Design review of a minibinder against a bacterial MarR-type helix-turn-helix protein

Target sequence: MSSDSSDHPSGEPRPYVGALLGVVWQWVRDQMYAGVVAAGYDDLTAAHVGLWRYPGLEGLRPSQLADRRGITKQSVNDLLGHLEQRGYLLRVADSADGRARVIRLTSKGWRLQQTIYAQAGSAQLRIEEILGPRRFAQMHSSLEVLTEQLAGSPVVV

Starting binder sequence: GKLTANQLSRIGFYPFLAADTKLRRAESNVIMAYKKLVKKDPGLEKELKKIKDKLVAIIRKKRKEVEKEKNAYFDEAEKLEKKEIAEAKKNGLN

The site ran along a target helix from S107 to E129 and took in the preceding R104, L105 and T106, plus the loop residue E58. Helix 1 of the 94-residue binder followed this stretch, with N6 at target E58, F13 against target W110 and Y117, and R25 paired with target E128. Binder helix 2 gathered F74, D75 and E78 around target R111. All structures and outcomes here were computed rather than measured, and real binding may differ.

Variant 1. With N6M and D75Y, the binder ranked below the starting design in predicted binding. N6, early in helix 1, had hydrogen-bonded to target E58 and the L105 backbone, whereas methionine only rested against E58. In helix 2, tyrosine gave up the salt bridge from D75 to target R111. Either loss of polar pairing could have been responsible, and neither replacement was kept.

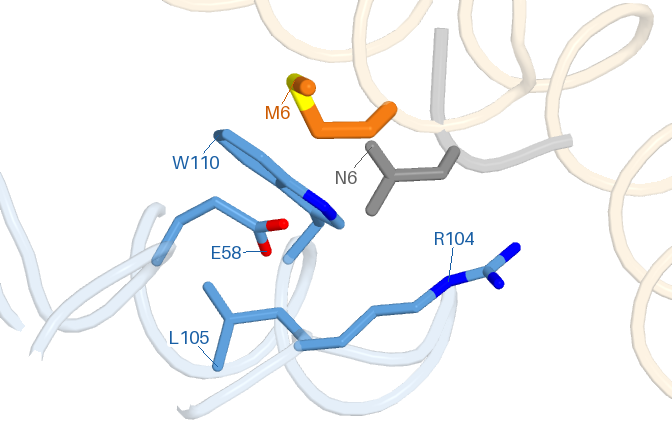
N6M beside target E58, R104, L105 and W110, with the old side chain gray, the new one orange and target residues blue. The close-ups each come from a single predicted structure, whose polar contacts are dashed; some don't hold up in repeat predictions, and the text doesn't count them.

Variant 2. The short version for P15F and D20S was likely better binding, and this became the running best. Both lay in helix 1, where position 15 made no lasting target contact and position 20 only grazed the surface. Binder S9 gained a hydrogen bond to target S107 and F16 settled against target Q114, although the binder's polar links to target E58 disappeared. Removing a proline may have regularized the helix, but the two replacements were not separated.

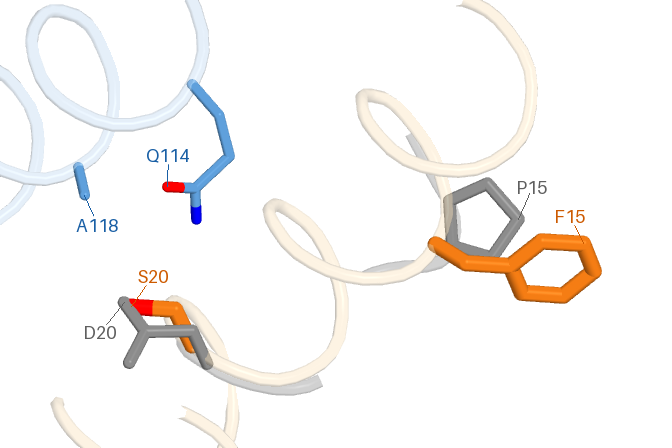
D20S and P15F with target Q114 and A118.

Variant 3. Once F13L and E78K were introduced, the modelled interaction weakened sharply, and both were discarded. Binder F13 had lain among target W110, Q113, Q114 and Y117, a surface suited to a broad aromatic ring. Binder E78 had formed a salt bridge with target R111 and touched K108, so lysine would have put a positive charge beside like charges. Both explanations remained inferences, since the variant could not be placed reliably on the target.

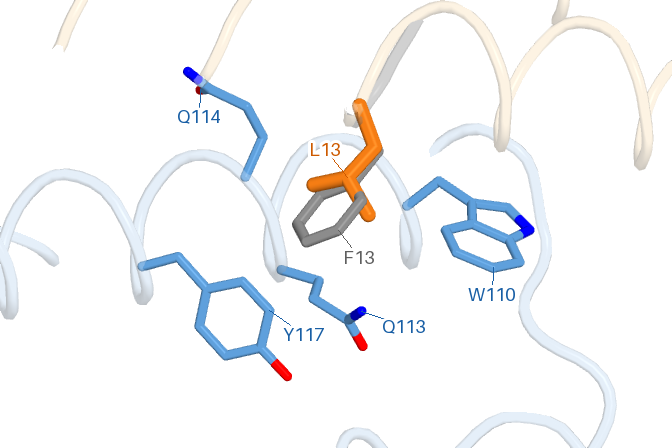
F13L with target W110, Q113, Q114 and Y117.

Variant 4. Predicted affinity following S9T, R10H and E78Y turned out far lower, leaving the running best in place. No dependable complex emerged. Previously, binder S9 had hydrogen-bonded to target S107, and both S9 and R10 had leaned on target W110. Threonine added a branch and histidine shortened the reach, while tyrosine at 78 removed the charge facing target R111. Any of these could have contributed.

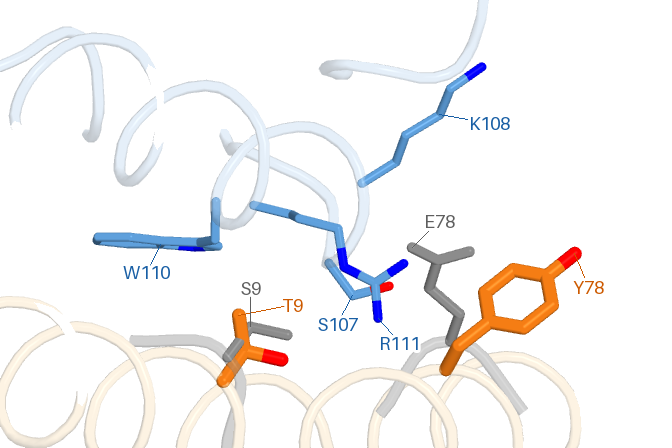
S9T and E78Y with target S107, K108, W110 and R111.

Variant 5. F74L, A77L and E81W, all in helix 2, rendered the binder much less sticky in the prediction and were dropped. F74 had covered target W110 and R111, while A77 and E81 had hydrogen-bonded to target S107. Losing the ring and adding bulk near S107 may have spoiled the fit, though the position of this variant was too uncertain to tell.

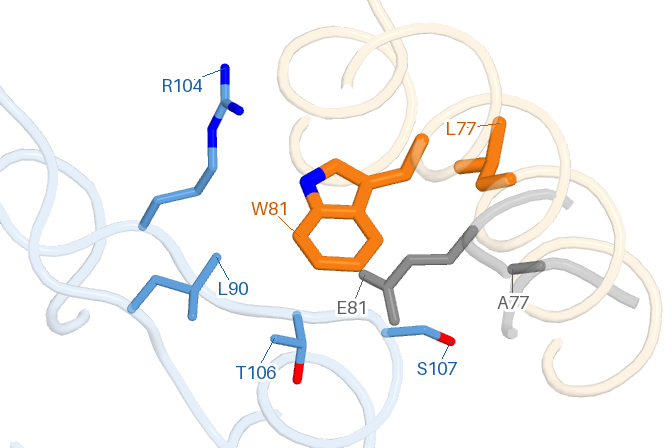
E81W and A77L with target L90, R104, T106 and S107.

Variant 6. Under A26L, N29D and L93K, the predicted interaction was essentially unaffected, and the running best stood. Neither the helix 1 positions, 26 and 29, nor loop position 93 engaged the target before or after, which probably explained their tolerance of new sizes and charges.

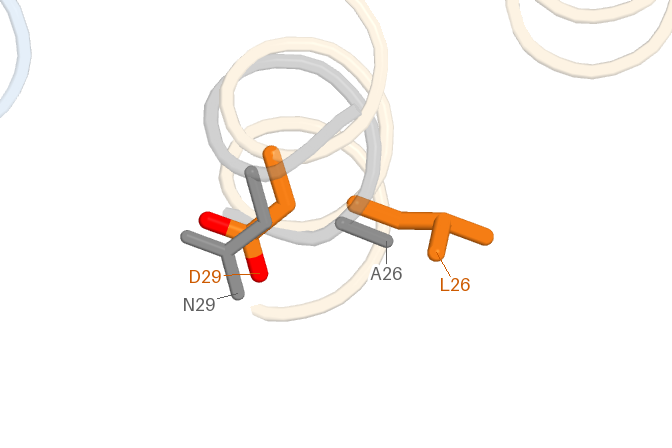
A26L and N29D, with no target residue near enough to be drawn.

Variant 7. With A5D, R10K and E78L, the binder ranked far below the running best in predicted binding, and none was retained. Binder A5 had only brushed target S107, and R10 had lain on target W110. Leucine at 78 could not reproduce the salt bridge to target R111. The variant had no trustworthy placement, but the loss of E78 was a plausible cause, shared with variants 3 and 4.

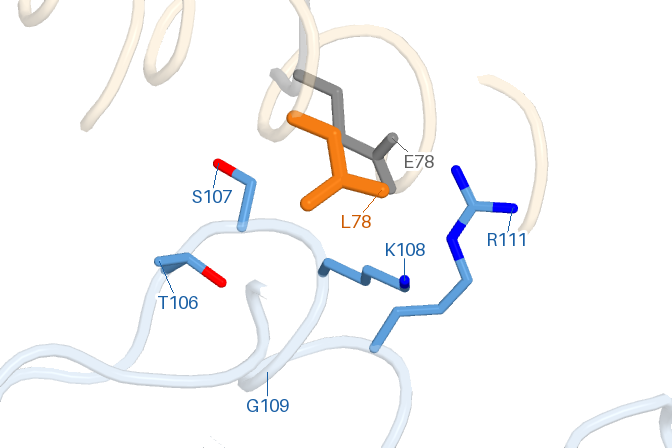
E78L, laid onto the earlier design's pose, with target T106, S107, K108 and R111.

Variant 8. For F13I, L17A and A77L, the forecast was much worse binding, so the set was left behind. Isoleucine at 13 still touched target W110 and Q114 but no longer reached Q113 or Y117. Alanine at 17 lost the packing of leucine against target Y117 and A118, and binder residue 77 lost its backbone hydrogen bond to target S107. The smaller helix 1 side chains apparently left the surface around Y117 poorly covered.

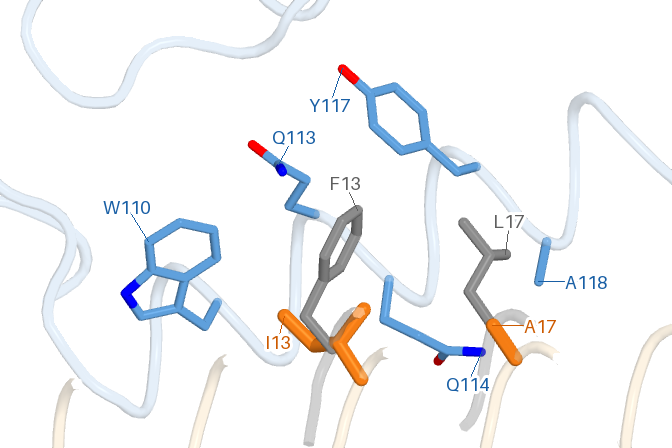
F13I and L17A with target W110, Q113, Q114, Y117 and A118.

Variant 9. Once N6Y, E69A and N91K were introduced, the predicted interaction strengthened, making this the running best. Binder N6 had been hydrogen-bonding to the backbone of target L105. Tyrosine instead hydrogen-bonded to target E58 and packed against E58, R104 and W110, offering both a polar tip and a broad ring. Binder K70 also gained a hydrogen bond to target T115. Helix 2 positions 69 and 91 stayed off the interface, so Y6 was the likeliest contributor, though it was not tested alone.

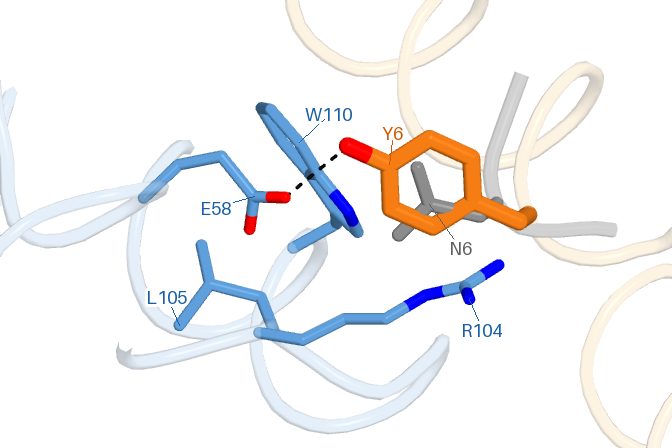
N6Y with target E58, R104, L105 and W110.

Variant 10. Computed affinity after F16V and L37G, both in helix 1, came out far lower, and they were not kept. F16 had packed against target Q114 and made a backbone hydrogen bond to it, while L37 had no steady target contact. Valine offered less surface, and both valine and glycine are poorer helix formers, so the binder's fold may also have suffered. No reliable complex was available to settle this.

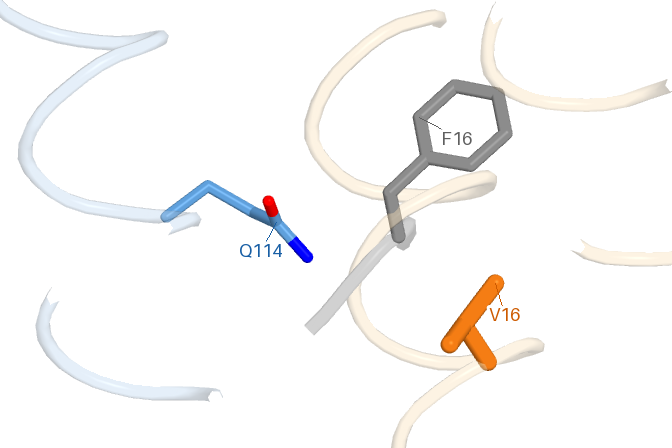
F16V, laid onto the earlier design's pose, with target Q114.

Variant 11. S9Y and K70N left the binder much less sticky in the model and were set aside. Tyrosine at 9 still touched target S107 and W110 but lost the hydrogen bond to S107. The shorter asparagine at 70 kept target Q114 and lost T115. Binder Y6 also lost its hold on target E58 and R104, suggesting that the bulky ring at 9 had disturbed its neighbor.

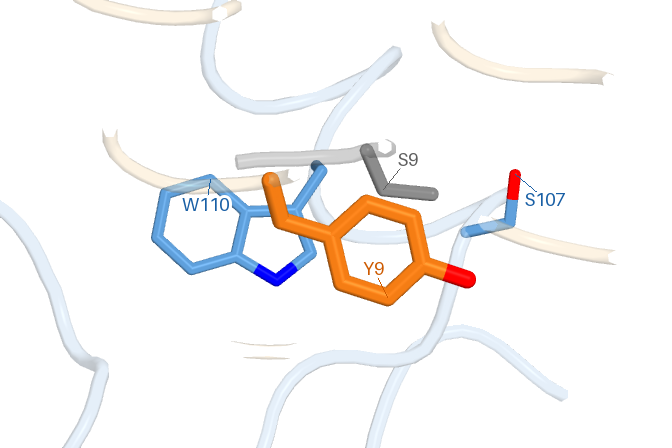
S9Y with target S107 and W110.

Variant 12. Under S20D and E45K, predicted binding stayed about the same, and the running best was unchanged. The restored aspartate at 20 skimmed target Q114 and A118 just as serine had, and position 45 in helix 2 made no steady contact. This hinted that P15F had mattered more than D20S in variant 2.

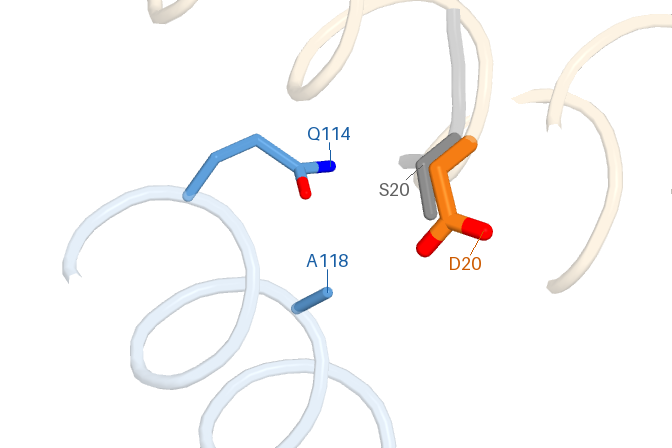
S20D with target Q114 and A118.

Variant 13. With S9Q, R10E and K70G, the binder fell far below the running best in predicted binding, and all were rejected. Glutamine enlarged the small residue facing target S107, and glutamate reversed the charge beside target W110. Glycine removed the side chain that had reached target Q114 and T115. The variant found no convincing position on the target, so these effects could not be told apart.

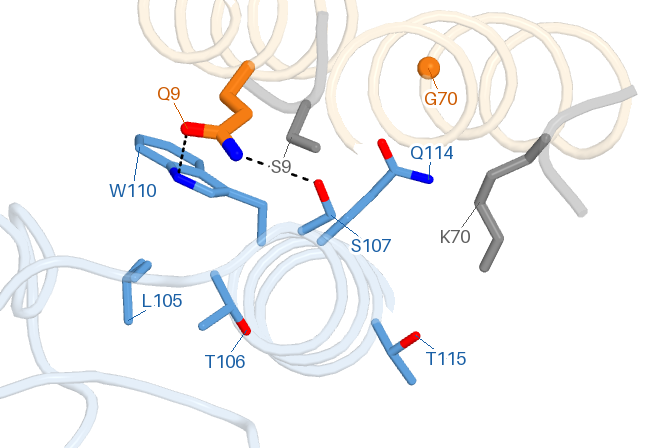
S9Q and K70G with target S107, W110, Q114 and T115.

Variant 14. F13W and M32F came down to likely worse binding and were not carried forward. Tryptophan at 13 met the same target residues as phenylalanine, so its contacts did not explain the decline. Further along helix 1, phenylalanine at 32 lost the contact that flexible methionine had made with target E129. Binder K70 also lost its hydrogen bond to target T115.

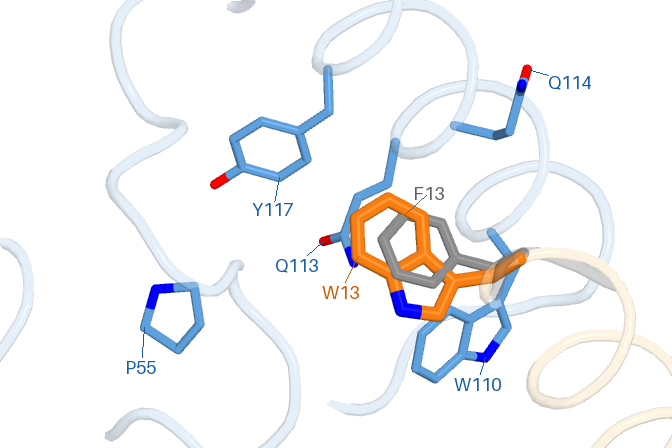
F13W with target P55, W110, Q113, Q114 and Y117.

Variant 15. Once R25M and E81Q were introduced, the predicted interaction weakened greatly, and the running best stayed. Methionine at 25 still packed on target L125 but could not form the salt bridge to E128. Glutamine at 81 kept target T106 and the S107 backbone but lost the hydrogen bond to the S107 side chain. Both replacements preserved much of the shape, suggesting that one or both charges mattered.

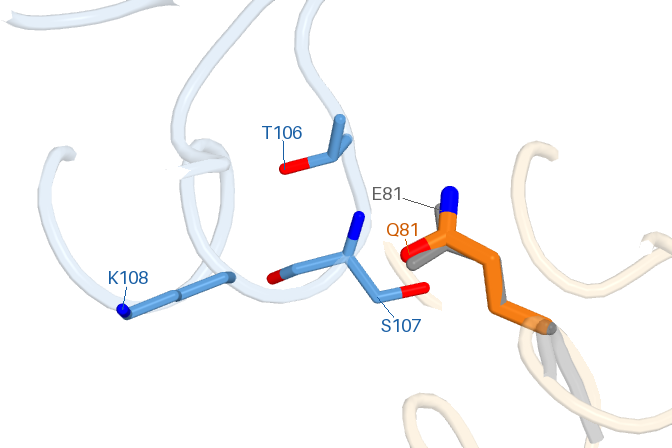
E81Q with target T106, S107 and K108.

Variant 16. Expected affinity following S9N, L17V and F74Q turned out far lower, and none was adopted. Asparagine at 9 retained the hydrogen bond to target S107, but valine at 17 barely reached target Y117 and lost A118. Glutamine at 74 hydrogen-bonded to target R111 while giving up W110. Binder Y6 and F16 also lost hydrogen bonds, to target E58 and Q114 respectively. The new polar contact apparently could not offset these losses.

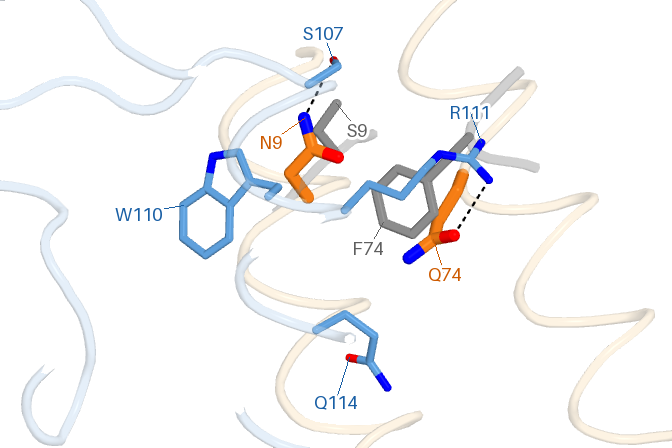
S9N and F74Q with target S107, W110, R111 and Q114.

The best design overall was variant 9, which carried N6Y, P15F, D20S, E69A and N91K. It had a confidently modelled interface and was predicted to bind better than the start.

Final binder sequence: GKLTAYQLSRIGFYFFLAASTKLRRAESNVIMAYKKLVKKDPGLEKELKKIKDKLVAIIRKKRKEVEKAKNAYFDEAEKLEKKEIAEAKKKGLN

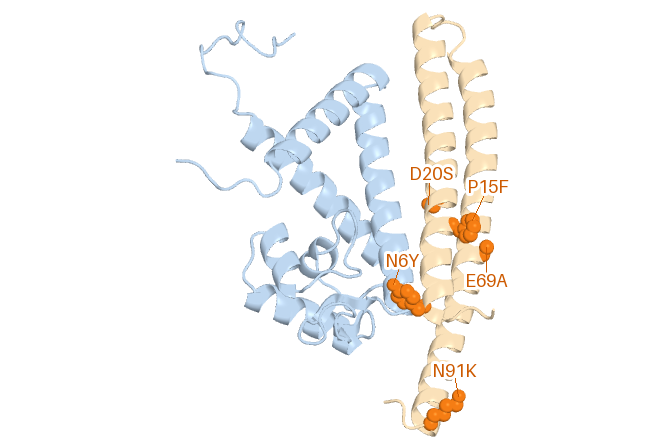
The final complex, with the target pale blue, the binder pale orange and the side chains that differ from the start as orange spheres.

Because replacements always came in groups, the preferences at single positions remained inferences. On binder helix 1, the predictions favored tyrosine at 6 for target E58, R104 and W110, a small hydrogen-bonding serine at 9 for S107, and arginine at 10 against W110. They favored F13, F16 and L17 covering the target from W110 to A118, and a positive R25 opposite E128. Binder R24, S28 and M32 completed this face at target S122, L125 and E129.

On helix 2, the predictions favored a long K70 reaching target Q114 and T115, an aromatic F74 over W110 and R111, acidic D75 and E78 for R111, and glutamate at 81 for S107. Peripheral binder positions 20, 26, 29, 45 and 93 appeared tolerant. The changes to avoid, by these predictions, were shrinking the central hydrophobic side chains, adding bulk at 9 or 77, removing the charges that paired with the target, and probably placing proline or glycine within the helices.